# Side-chain changes in a minibinder for a betaproteobacterial ATP-binding protein

Target, an ATP-binding protein from Betaproteobacteria (possibly a single domain): MHWRIFCECAQDRNVIFYYEGYFSQTIIAAVSDAVKMRTEQVGAANTTRRKLFSSFIEMTQNIIHYSVDAYVTQDNRQFNNEVRHGSICISTQAGRFYLHCANPVNAAVAHQLQQKLEHLRSLTIDDIKREYKRTLRSETPDDSKGAGLGLLTVARDASAPLEFEFTPIENSDHMLFYLKATI

Starting minibinder, 92 residues: SRERRRRLIREAKFLLEMLRDALEEAKEVIEISAERIRDILNKLRRGEMSREEAERRLERVIRQMKRHLERIIRKIRIIVKLLKKVIRELLQ

The site was largely helical. Target I28, A29, F53 and I57 formed a nonpolar patch flanked by charged residues, including K36, R49, R50 and E58. Farther along lay Y132, L136 and a loop running from S138 to G146. The binder faced this surface with two helices.

All structures and binding effects described here were predicted by computation, and none was measured. Each round mutated the parent sequence, meaning the best design up to that point, and was judged against it.

## Helix 1 and the basic patch

Round 1 tested R10->W/F14->Q. Binder R10 had formed a salt bridge with target E40, while F14 lay against K36, R49, R50 and F53. Predicted affinity was reduced. W10 only grazed target N46, and Q14 only grazed R50. Lysine and arginine have long hydrocarbon stems that can cradle a ring, so the cost may have come from losing that packing, the salt bridge, or both.

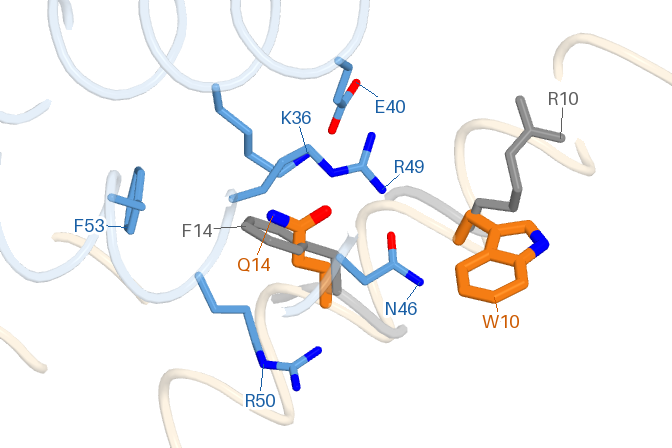
R10->W/F14->Q near target K36, E40, R49, R50 and F53, with old side chains in gray, new ones in orange and target residues in blue. Only one of the repeated predictions is pictured each time, with dashes for its possible hydrogen bonds; the text goes by what most predictions agree on, which may be fewer bonds.

Round 2 combined F14->W/M18->D. Binder F14 and M18 had shared target R50 and F53, with M18 also reaching S54. As a result of the pair, computed affinity decreased. W14 rested on target E40 and R49, away from F53, while D18 touched F53 and paired with R49. The new salt bridge apparently could not make up for disturbed nonpolar packing.

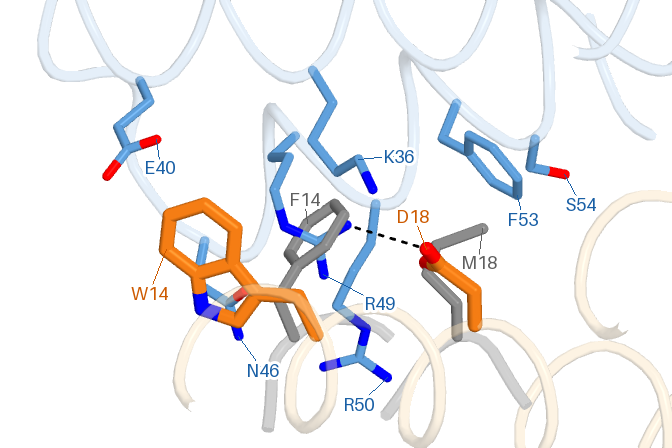
F14->W/M18->D beside target E40, R49, R50, F53 and S54.

## The middle of the interface

Round 3 introduced E28->Q/R71->N. Binder E28 had leaned on target Y132 and K133. R71, on helix 2, had a salt bridge to E58, a hydrogen bond to Y132 and contact with L149. The computed call was worse. Q28 retained only Y132, and N71 exchanged the arginine's partners for a hydrogen bond to target H65. Either loss could have contributed.

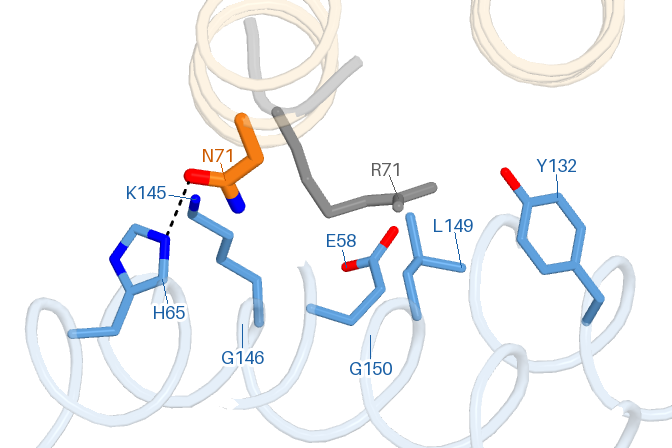
R71->N among target E58, H65, Y132 and L149.

Round 4 made R10->K/I78->Y, altering the binder's partner for target E40 and an isoleucine seated on I28, A29 and I57. The pair greatly weakened the modelled interaction. K10 found no stable partner. Y78 left target A29 and hydrogen-bonded to S32, while binder F14, M18 and L82 all lost some packing. The bulky ring may have pushed the helices out of place.

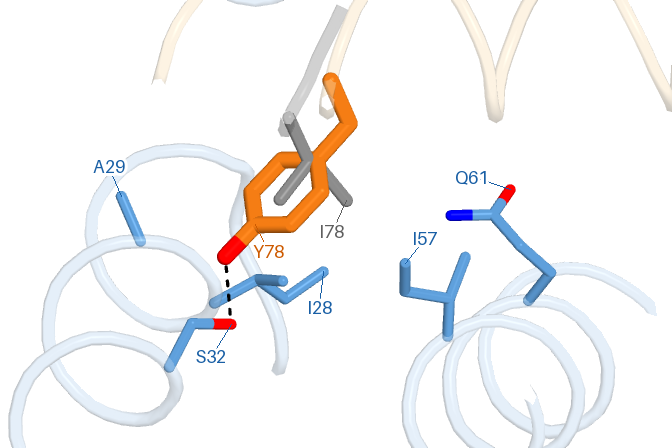
I78->Y against target I28, A29, S32 and I57.

## Around target L136 and the loop

Round 5 tested E28->L/R67->G. Binder E28 had touched target Y132 and K133, and R67 had rested on loop residue D143. These mutations favored predicted binding, and both entered the parent sequence. L28 packed against target Y132 and L136, whereas G67 merely brushed K145 and G146. Leucine plausibly suited these hydrophobic neighbors better than glutamate, although its share could not be separated from the glycine's.

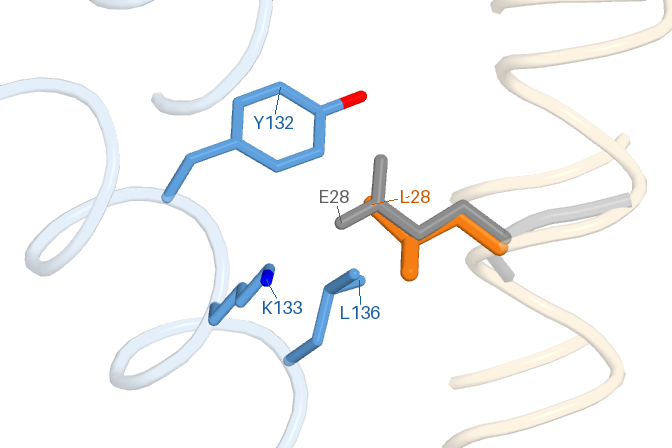
E28->L beside target Y132, K133 and L136.

Round 6 brought E25->D/H68->Y. Binder E25 had hydrogen-bonded to target Y132 but sat near the similarly charged E58, and H68 had touched L136 and L149. Introduced together, the mutations were a predicted improvement and were carried forward. D25 formed a salt bridge with target R156. Y68 kept the histidine's partners and also reached S144 and G146. Better charge pairing and fuller coverage of the loop were both possible causes.

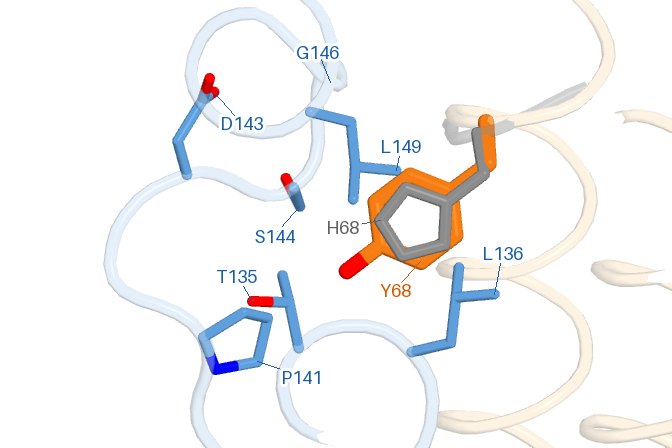
H68->Y among target L136, S144, G146 and L149.

## Along both helices

Round 7 paired I9->L/L82->V. Binder I9 had no lasting target contact, while L82 lay across S32, D33, K36 and F53. Predicted affinity was essentially unchanged, so the parent sequence stayed. L9 remained clear of the target, and V82 kept only K36. Binder L15 gained contact with target F53, perhaps compensating for the shorter valine.

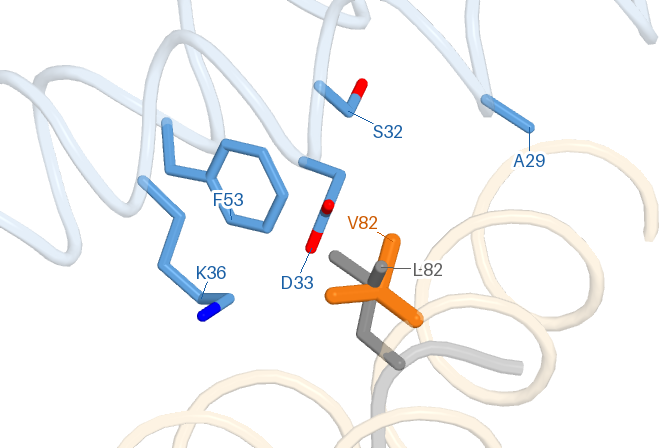
L82->V near target S32, D33, K36 and F53.

Round 8 tested M18->Q/R71->G. Binder M18 had covered target R50, F53 and S54, and R71 now bonded to E58, N62 and the G146 backbone. Computed affinity roughly held, and neither mutation was kept. Q18 touched target F53 and hydrogen-bonded to the R50 backbone, while G71 made no lasting contact. The contacts did not readily explain this tolerance, though a gain at 18 might have masked a loss at 71.

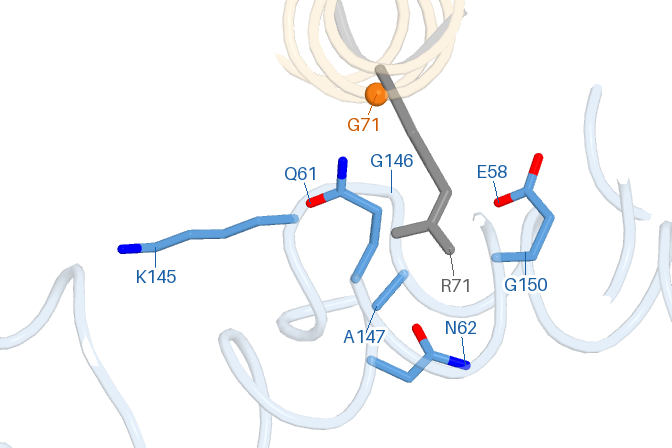
R71->G opposite target E58, Q61, N62 and G146.

Round 9 made E11->G/V86->Y. Binder E11 had salt bridges to target K36 and R49 but lay near acidic E40, and V86 scarcely reached K36. The predicted call was no real difference, leaving the parent sequence in place. G11 gave up the salt bridges, and Y86 hydrogen-bonded to target D33 and K36. Those bonds, or relief from repulsion by E40, may have balanced the loss.

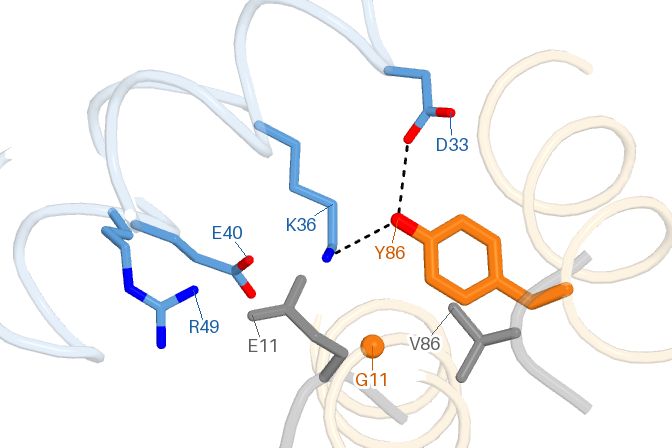
E11->G/V86->Y around target D33, K36, E40 and R49.

## Helix 2 and its nonpolar partners

Round 10 combined Y68->A/I78->F. Binder Y68 had spanned target L136, S144, G146 and L149, while I78 sat on A29 and I57. Together the mutations sharply weakened the predicted interaction. A68 was left with glancing contacts. F78 added target I28 and S32, but touching more residues need not mean fitting better. A gap at 68 and crowding at 78 were both plausible, the latter echoing round 4.

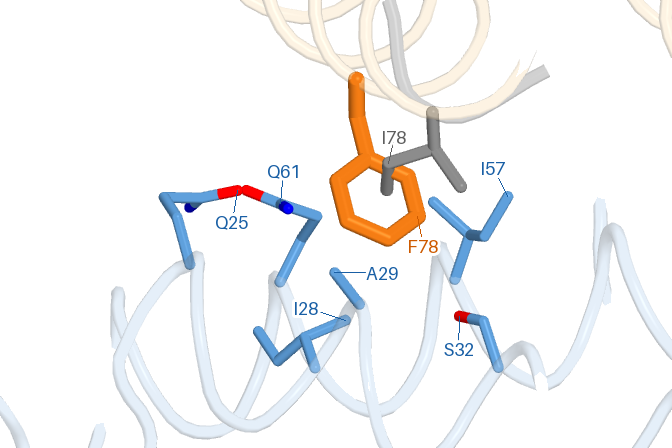
I78->F among target I28, A29, S32 and I57.

## The two ends of the helix 1 contact

Round 11 tested M18->D/R36->I. Binder M18 had packed on target R50, F53 and S54. Binder R36 had hydrogen-bonded to the backbone of target L136 and S138 and paired with E139. The mutations strongly disfavored modelled binding. D18 traded its packing for a salt bridge to target K36, and I36 retained only contact with R137. Isoleucine cannot donate side-chain hydrogen bonds, so both ends probably suffered.

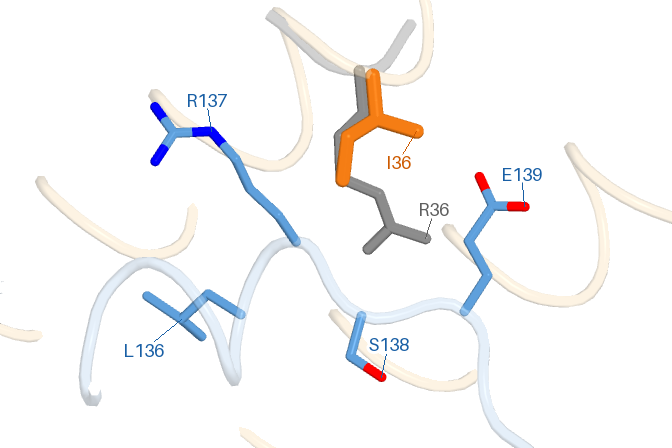
R36->I beside target L136, R137, S138 and E139.

## The surface around target F53 and I57

Round 12 introduced F14->D/I78->N, replacing the binder's ring on target K36, R49, R50 and F53 and its isoleucine on A29 and I57. In this binder, the pair was a predicted setback. D14 bonded to target N46 and R49, and N78 kept only A29. Polar groups pay a price for shedding water, and here they were probably poor substitutes for hydrophobic packing.

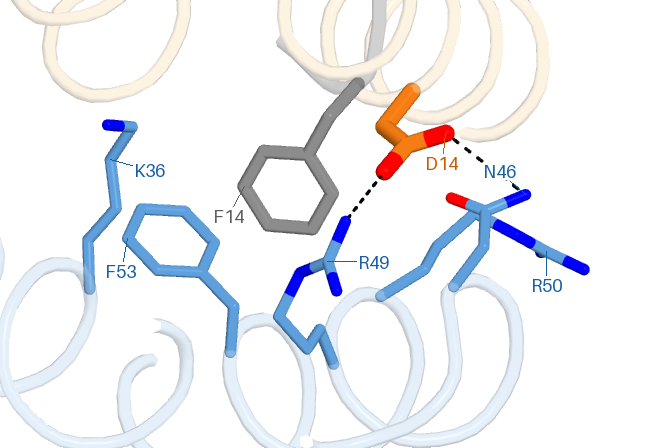
F14->D near target K36, N46, R49, R50 and F53.

Round 13 made M18->V/D25->R. Binder M18 had touched target R50, F53 and S54, and D25 had paired with R156. Predicted affinity improved, and the variant became the parent sequence. V18 kept target R50 and F53. R25 packed on Y132 despite the nearby positive charge of R156, which now paired with binder D21. Compact packing at 18 and this exchange of partners could each have helped.

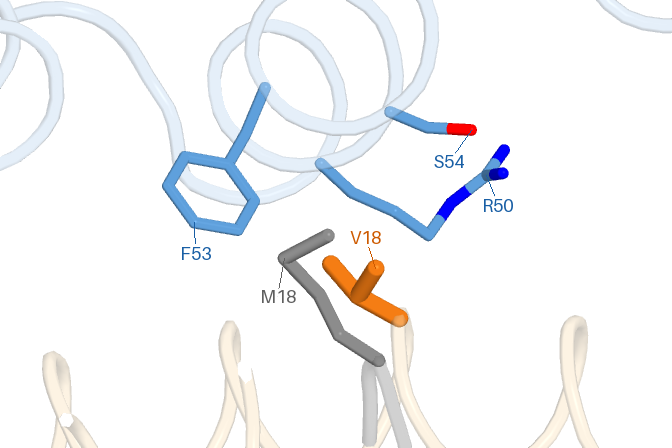
M18->V against target R50, F53 and S54.

## Binder positions 14, 71 and their neighbors

Round 14 tested F14->Y/R71->Y. Binder F14 had lain among target K36, N46, R49, R50 and F53, and R71 had bonded to E58, N62 and G146. As a result, computed affinity fell steeply. Y14 kept the same neighbors. Y71 retained target N62 and packed on Q61, G146 and A147, but lost E58. Because glycine at 71 had been tolerated in round 8, a poorly accommodated ring or the added hydroxyl at 14 seemed likelier than lost bonds alone.

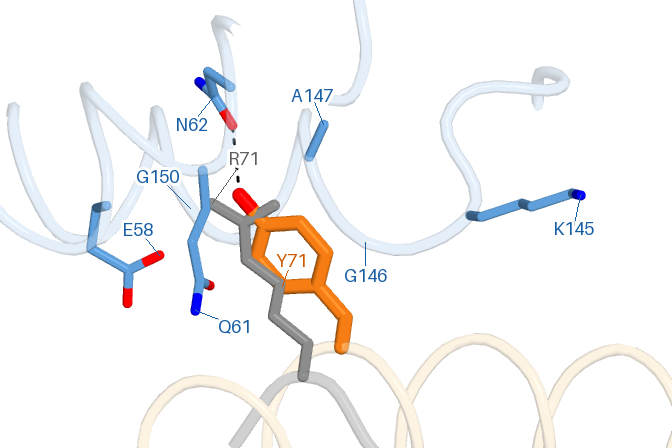
R71->Y among target E58, Q61, N62, G146 and A147.

Round 15 paired F14->L/R74->M. Binder F14 had covered the target patch from K36 to F53, and R74 had rested on Q25. The computed call was about even, and the parent sequence was retained. L14 touched only target R49 and R50, while M74 stayed on Q25. A moderately sized hydrophobic group apparently sufficed at 14, even without an aromatic ring.

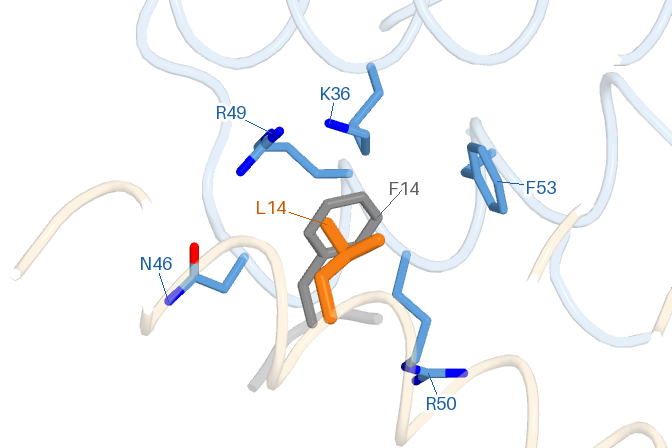
F14->L near target K36, R49, R50 and F53.

Round 16 combined R71->G/L82->V. Binder R71 had engaged target E58, Q61, N62 and G146, while L82 touched D33, K36 and F53. The combination weakened the predicted interaction. G71 again lacked a stable partner, though V82 kept the leucine's neighbors. Each mutation had appeared in a neutral pair before, so small costs may have accumulated, or the altered parent sequence may have been less forgiving.

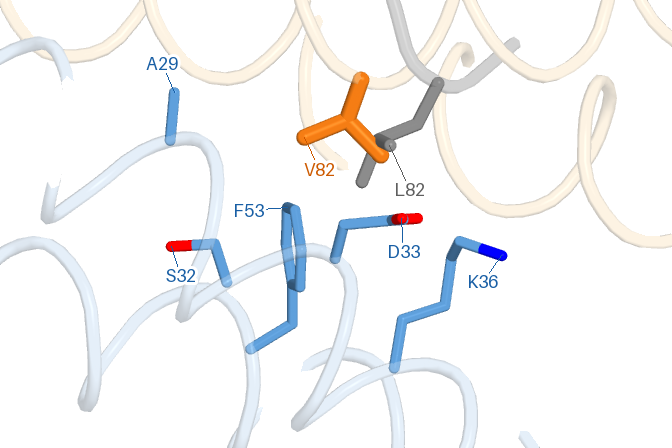
L82->V facing target D33, K36 and F53.

## The nonpolar patch and its charged rim

Round 17 tested V18->E/I78->L. Binder V18 had packed on target R50 and F53, and I78 on A29 and I57. These mutations heavily disfavored predicted binding. E18 added a salt bridge to target R50, and L78 spread onto I28, S32 and F53. The extra contacts did not account for the decline. Acid beside F53 may have been costly, as suggested by the D18 variants, or leucine's different branching may have spoiled the fit.

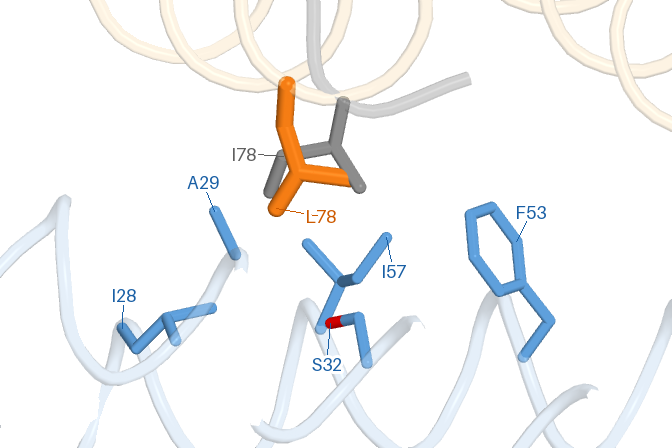
I78->L among target I28, A29, S32, F53 and I57.

Round 18 made E11->K/R74->Q. Binder E11 had paired with target K36 and R49, and R74 had touched Q25. Introduced together, they were a major setback for predicted binding. Q74 stayed on target Q25, but K11 placed a positive charge near K36. Since the G11 variant had been neutral, repulsion was a likelier explanation than the missing salt bridges alone.

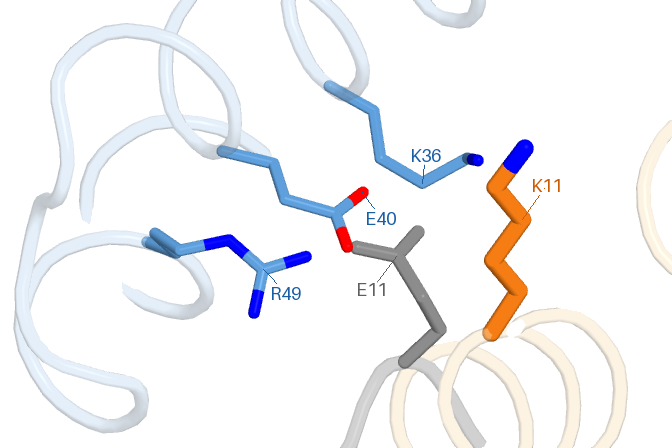
E11->K near target K36, E40 and R49.

## The resulting design

The best design came from round 13 and carried M18->V/E25->R/E28->L/R67->G/H68->Y. It was predicted to bind far better than the starting design, with a confidently modelled interface.

Final sequence: SRERRRRLIREAKFLLEVLRDALERAKLVIEISAERIRDILNKLRRGEMSREEAERRLERVIRQMKGYLERIIRKIRIIVKLLKKVIRELLQ

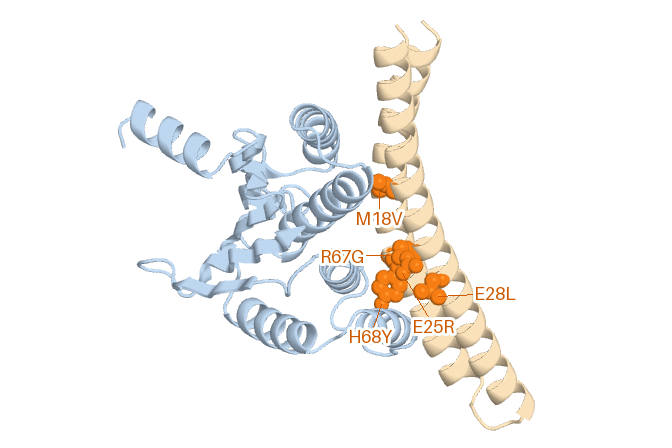
The whole final complex, with the target in pale blue, the binder in pale orange and side chains that differ from the start as orange spheres.

## What the target wanted from a binder

The predictions favored well-fitted hydrophobic side chains on two patches, although paired mutations left individual contributions uncertain. Around target F53 and I57, they favored phenylalanine or leucine at binder position 14, valine at 18 and isoleucine at 78, with L82 alongside. Every variant that replaced I78 fared worse. Around target Y132 and L136, they favored leucine at 28 and tyrosine at 68, accompanied by arginine at 25 and glycine at 67.

Polar contacts framed these patches. The best model kept binder R36 on the target backbone at L136 and S138, R71 and K75 at target E58, and E11 between target K36 and R49. Of these, E11 and R71 could be removed in some combinations.

The predictions argued against acids at binder position 18, lysine at 11, polar or larger residues at 14, isoleucine at 36, alanine at 68, and rings at 71 or 78. Overall, they favored side chains of suitable shape and polarity over those that merely added neighbors or salt bridges.